# Nanobody replacements against a CGGC domain-containing protein

The target is a CGGC domain-containing protein from Desulfatibacillum.

Target sequence: MEKIGIIRCEKNETTCPLVGCIKPIAGKAQAYKDYEDPQLMGVFTCRCPGDNVVELAGIMKKKGIEFIHFPTCLFSTKTEDGWASEPGGFCGKLPELMKAVHEATGLPVVAGTGHLPKGHIVEVVK

Starting nanobody, numbered sequentially along the chain: QVQLQESGGGLVQAGGSLRLSCAASRSILHVNIVNWYRQPPGMQRELVATIDSYDRTNYADSVKGRFTISRDRARNTVYLQMNSLKPEDTGVYYCNAKVNRVRYDTPLDYWGQGTQVTVSS

Co-folded model of the target and the binder:
């Protein structure tokens, strides 16, 4: 029902296979909890600082993707007590990228996938 | 539960300046619409300034040129810089955030408790 795209970051491309971002889709968990039937339809890598993002997000829109997600690790870090928003993640440009993607596609752009910090409220540009 | 907390209010003489801050107990002020409202004594609450998802700003005519709304994403905080204050700027100032939801069209509204600004002549 809901056709989802993920824009992952190159910074952890060689160390993270995206299981934490994708697995919660099937369970409608984490950032996907309000969907009826979420389906992953595409993934691409943001090449820092993100010059490739607008063009490829446009292709996602053209191919029928309806919601675009950025992974939690871009704004959150793992601690001994789980994931936390302080001191933040490894993407200092995430709000700018979210706005650029929304402006180019008109789609809801969601900050978050799996491993949301406890009590975290998912931020969405729409 | 999300809480917004205003700070920076107080007593100031006409012509002076104050900077109000709005902080949230959760990270919700990075991309969401944030408004400043004020309630003058004995009057209805009125919109003062808005910063939208694209950092575009809008101001009530009565404060345009004197007030500036801004956002510090790193600190999850929105500010209202108030310059050239007048006695008619006196009131309780409220921070309001309109927080988008993924699947729902209606955003959630969060309000602070308010901070008193008093401008003496």

Every structure and binding effect here comes from a computer prediction of the interface, not from a measurement.

## Variant 1

Q: What does N100->T, in the binder's CDR3, do to the starting design?

A: The modelled interface deteriorates sharply. N100 hydrogen-bonds to the backbone of target V124 and lies against V124 and K126. With threonine, the binder cannot be placed reliably, so its new contacts are unknown. A shorter, branched side chain may be unable to stand in for the amide. The starting sequence remains the working design.

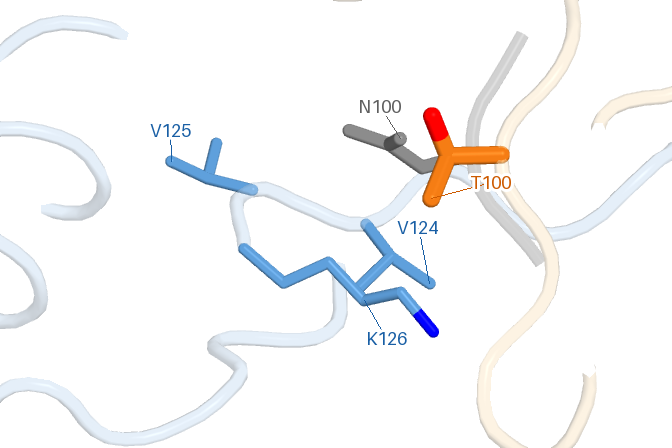
N100->T beside target V124, V125 and K126, with the old side chain gray, the new one orange and target residues blue. Throughout, dashed lines are the polar contacts of just the one model drawn; the text goes by what most predictions agree on, which may be fewer bonds.

## Variant 2

Q: How does Y54->I in CDR2 fare?

A: The modelled interaction gets stronger. Y54 touches target K99, H102 and E103, hydrogen-bonding to H102, whereas I54 rests against E96 and K99. The gain comes despite the loss of that bond and of binder D55's salt bridge to target K99, suggesting that a compact hydrophobic group sits better against this helix. I54 joins the working design.

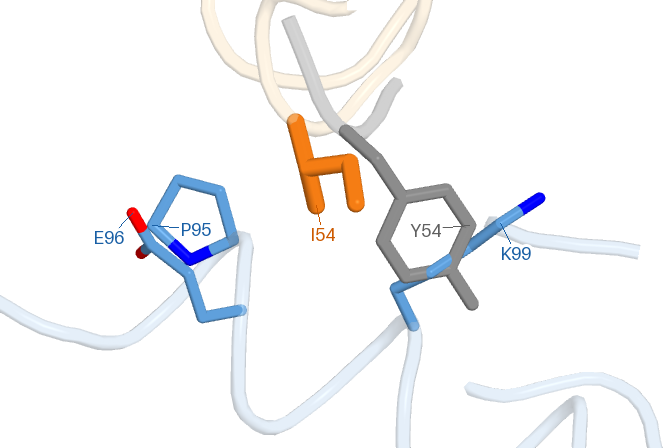
Y54->I near target P95, E96 and K99, with the old binder laid onto the new pose.

## Variant 3

Q: What follows from R26->I in CDR1?

A: The predicted effect is neutral. The arginine's hydrogen bond to the backbone of target G119 gives way to a nonpolar contact with target I121. The two may be of similar value, and a positive charge seems unnecessary here. R26 stays.

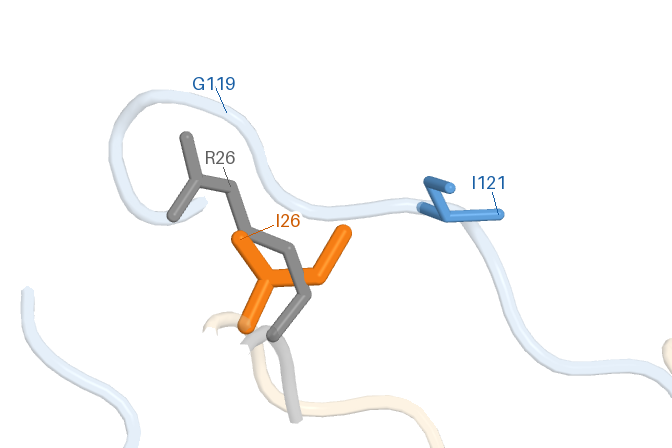
R26->I beside target G119 and I121.

## Variant 4

Q: What happens when I33->D in CDR1 is paired with N100->Y in CDR3?

A: The modelled interaction is about as strong as before. Neither isoleucine nor aspartate at 33 holds a lasting contact with the target. Y100 still touches target K126 but lacks the asparagine's hydrogen bond and contact with V124. A neutral pair does not show that each replacement is harmless alone, and neither is kept.

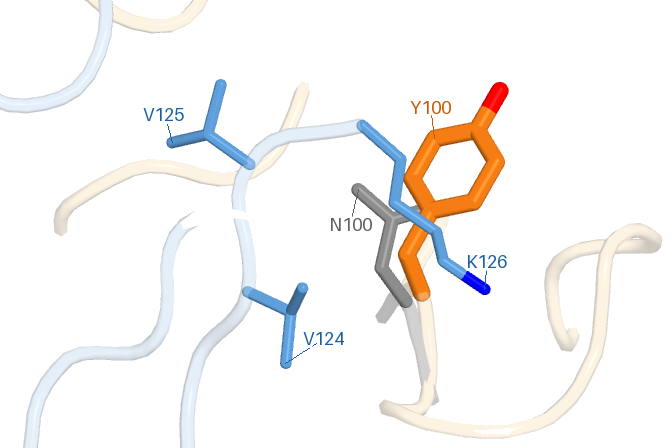
N100->Y beside target V124, V125 and K126.

## Variant 5

Q: How does the interface respond to H30->L in CDR1?

A: The modelled interface improves. H30 hydrogen-bonds to target E123 through both side chain and backbone. Leucine keeps the backbone bond and reaches target F75, so burying a hydrophobic group against that ring appears to be worth more than the polar side-chain contact. Elsewhere, binder V102 regains contact with target V124, while binder R56 loses a salt bridge to target E103. L30 is carried forward.

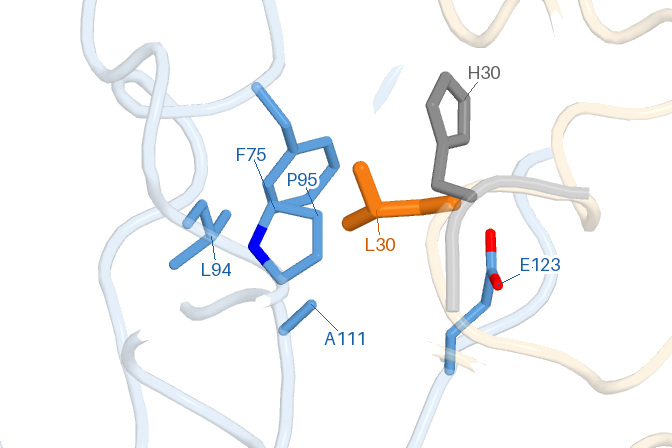
H30->L among target F75, L94, P95, A111 and E123.

## Variant 6

Q: What is the effect of R101->K in CDR3?

A: The predicted effect is negative. Both residues hydrogen-bond to target K126 through their backbone, and both are positively charged. The losses are next door, where binder V102 leaves target V124 and binder R103 no longer nestles against target E2 and Y35. Lysine may subtly reposition the loop, and R101 is retained.

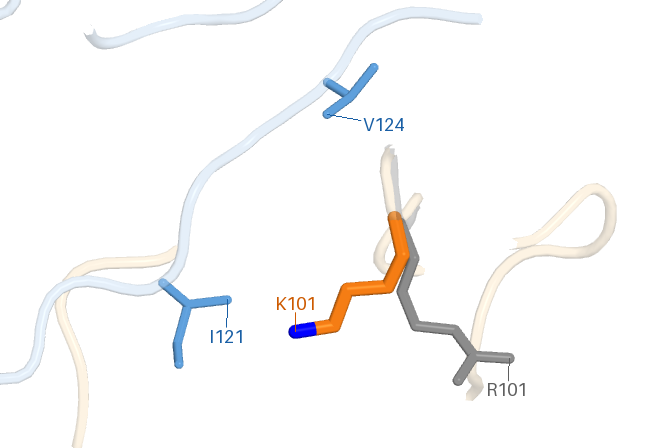
R101->K near target I121 and V124.

## Variant 7

Q: And what of R101->I at the same position?

A: The modelled interface is essentially unchanged in quality. The backbone bond to target K126 survives again. Binder N100 loses its hydrogen bond to target V124, while framework residues A74 and N76 gain bonds to target E86 and S85, perhaps in compensation. Charge at 101 seems dispensable, though the position's own contacts do not explain why isoleucine is tolerated better than lysine. The working design keeps R101.

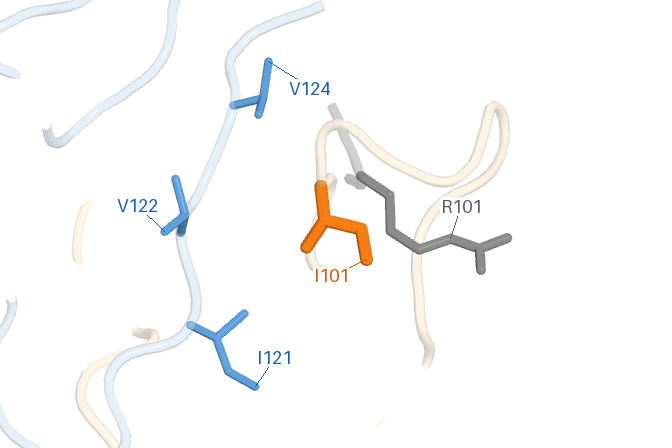
R101->I near target I121, V122 and V124.

## Variant 8

Q: What do R26->P and S27->M do together in CDR1?

A: Together they make the modelled interaction stronger. P26 touches target G119 and I121, as the arginine does in the working design. S27 offers a backbone hydrogen bond to target H120, whereas the longer M27 lies across F75, S85 and H120. Binder A74 also gains a backbone bond to target S85. Methionine may add buried surface while proline stiffens the loop, but this variant cannot apportion the credit. Both enter the working design.

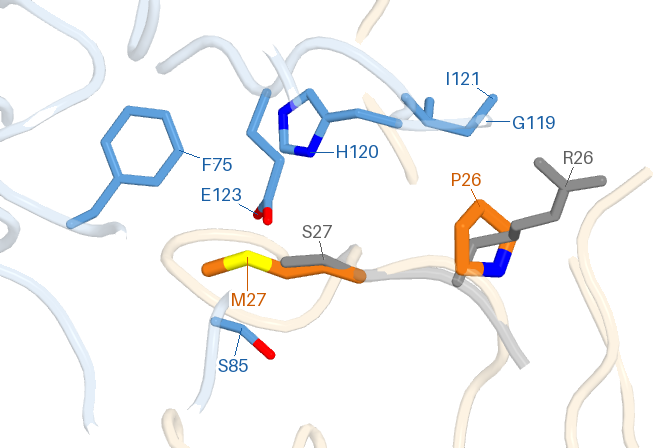
R26->P and S27->M with target F75, S85, G119, H120, I121 and E123.

## Variant 9

Q: Where does I28->H in CDR1 lead?

A: It leads to a much weaker modelled interaction. I28 rests on target I121, but histidine moves to F75, S85 and H120, the patch that binder M27 occupies. M27 loses F75 and S85, and binder P26 loses target I121. The more polar ring seems to give up a good hydrophobic pairing and displace its neighbour. I28 stays.

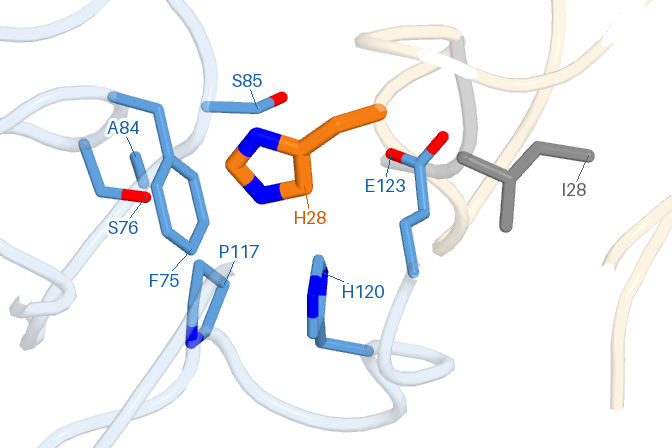
I28->H with target F75, S76, A84, S85, P117, H120 and E123, the old binder laid onto the new pose.

## Variant 10

Q: How do L30->F in CDR1 and I54->Y in CDR2 fare as a pair?

A: The predicted effect is strongly negative. F30 touches target P95, without the leucine's F75 contact or backbone bond to E123. Y54 meets target K99 and E103 instead of P95, E96 and K99. Binder P26 and I28 also lose target I121. The rings may be too bulky for this fit. Tyrosine is already the less favored residue in variant 2, so the phenylalanine's share is uncertain. Neither is adopted.

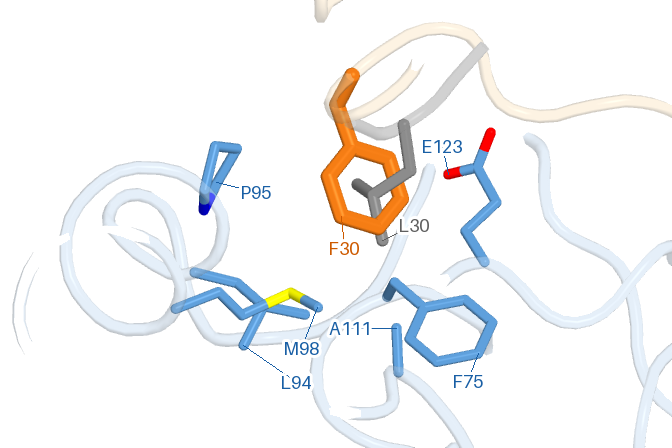
L30->F among target F75, L94, P95, M98, A111 and E123.

## Variant 11

Q: What does N100->Y do on its own in the current working design?

A: The modelled interface deteriorates. Y100 touches target K126 and forms a backbone-to-backbone bond with V124, but lacks the asparagine's snug fit against V124. In CDR1, I28 takes over target F75 and S85 from M27. Variant 4 has both a different background and I33->D, so its neutral result need not carry over. N100 remains.

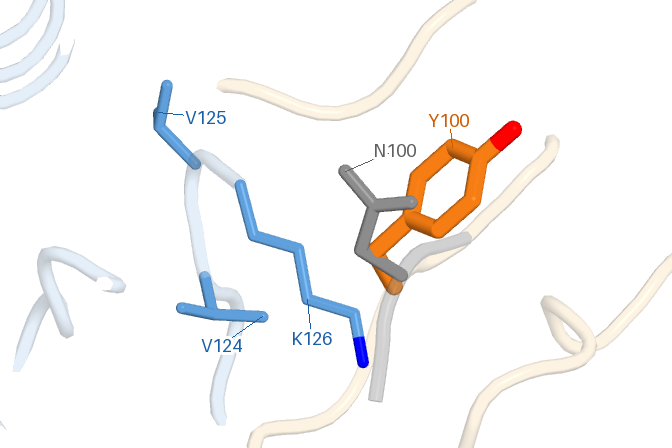
N100->Y next to target V124, V125 and K126.

## Variant 12

Q: How does P26->H in CDR1 turn out?

A: The modelled interaction gets weaker. Histidine touches target G119 and I121 just as proline does, and binder M27 even adds contacts with target P117, H120 and I121. The contacts therefore do not explain the decline, although losing proline's backbone constraint might. P26 is kept.

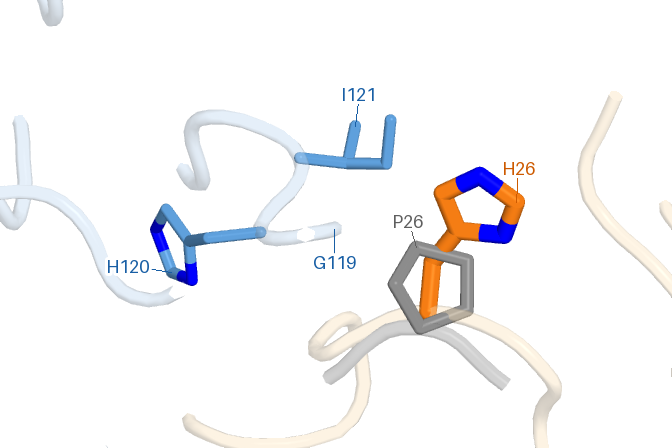
P26->H beside target G119, H120 and I121.

## Variant 13

Q: What comes of N100->E in CDR3?

A: The predicted effect is negative. Glutamate lies against target K126, but no salt bridge appears. Like tyrosine in variant 11, it bonds backbone to backbone with V124 while losing the close fit against it. Binder V2 and P26 also lose target I121. Asparagine's size and neutral amide seem to suit this strand best, and it stays.

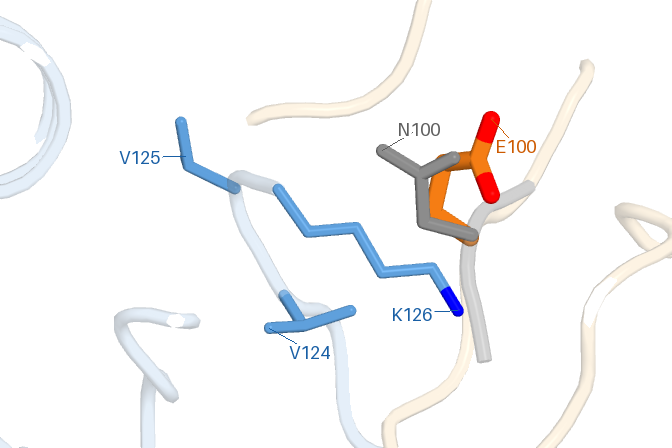
N100->E beside target V124, V125 and K126.

## Variant 14

Q: What does L29->T do in CDR1?

A: It weakens the modelled interaction. L29 hydrogen-bonds through its backbone to target E123, which T29 only grazes. Binder M27 loses target F75, and the framework loses A74's bond to target S85 and R75's salt bridge to target E86. The leucine side chain may support the loop shape behind these contacts. L29 is retained.

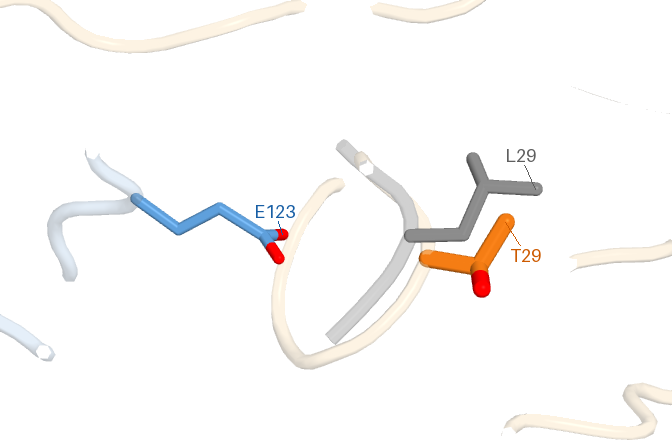
L29->T near target E123.

## Variant 15

Q: What is the result of P26->Q in CDR1?

A: The modelled interface deteriorates. Glutamine keeps the contacts with target G119 and I121, and binder N32 adds one with target E123. As with histidine, the contacts offer no explanation, and the pattern is consistent with proline helping to shape the loop. P26 stays.

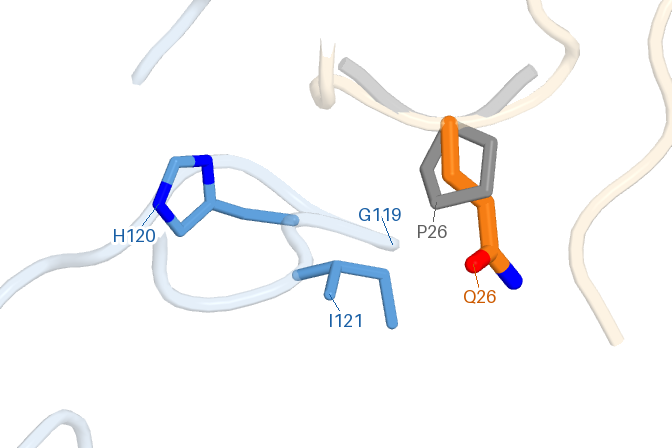
P26->Q beside target G119, H120 and I121.

## Variant 16

Q: How does the design respond to N32->L in CDR1?

A: The modelled interaction becomes far weaker. N32 hydrogen-bonds to target E123 through both backbone and side chain. Leucine keeps the backbone bond but puts a nonpolar group against the glutamate, probably depriving it of a polar partner. Binder I28 also leaves target I121 and takes F75 and S85 from M27. N32 is kept.

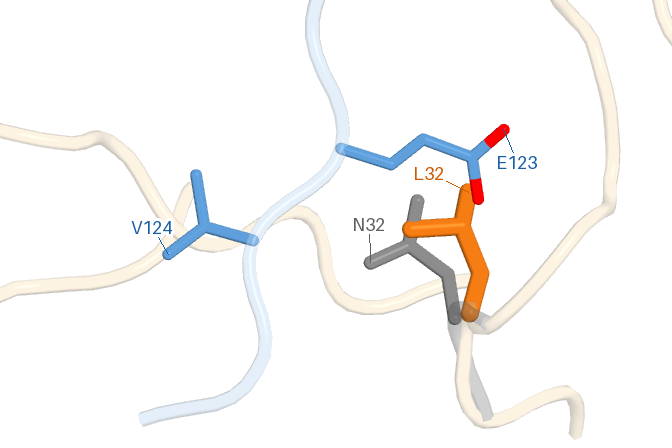
N32->L beside target E123 and V124.

## What this target wants from a binder

The best design is variant 8, carrying R26->P, S27->M, H30->L and Y54->I. Its modelled interaction is much stronger than that of the starting design, and its interface is predicted with confidence.

Final sequence: QVQLQESGGGLVQAGGSLRLSCAASPMILLVNIVNWYRQPPGMQRELVATIDSIDRTNYADSVKGRFTISRDRARNTVYLQMNSLKPEDTGVYYCNAKVNRVRYDTPLDYWGQGTQVTVSS

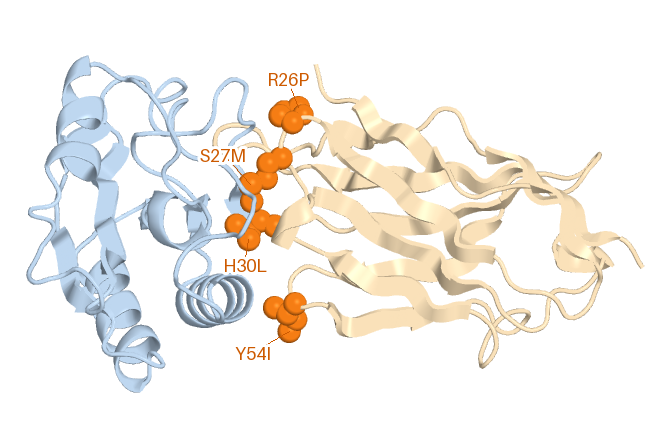
The final complex, with the target pale blue, the binder pale orange and side chains that differ from the start as orange spheres.

The predictions favor a binder that follows the target's final strand and terminus. Binder residues 29 to 32 make backbone hydrogen bonds to target E123, and residues 101, 102 and 104 do so to K126. Asparagine is preferred at 32, facing E123, and at 100, facing the V124 backbone.

Around these bonds, the predictions favor nonpolar side chains: P26 and I28 against target I121, M27 and L30 against target F75, L29 apparently supporting the loop, and I54 against the helix bearing P95, E96 and K99. Binder V31 and V102 add hydrophobic contacts, and binder R75 and R103 form salt bridges with target E86 and E2, though none of these four is tested by replacement.

The predictions argue against histidine or glutamine at 26, histidine at 28, threonine at 29, leucine at 32, lysine at 101, and threonine, glutamate or tyrosine alone at 100. Tyrosine at 54 is also disfavored, whether by itself or paired with phenylalanine at 30.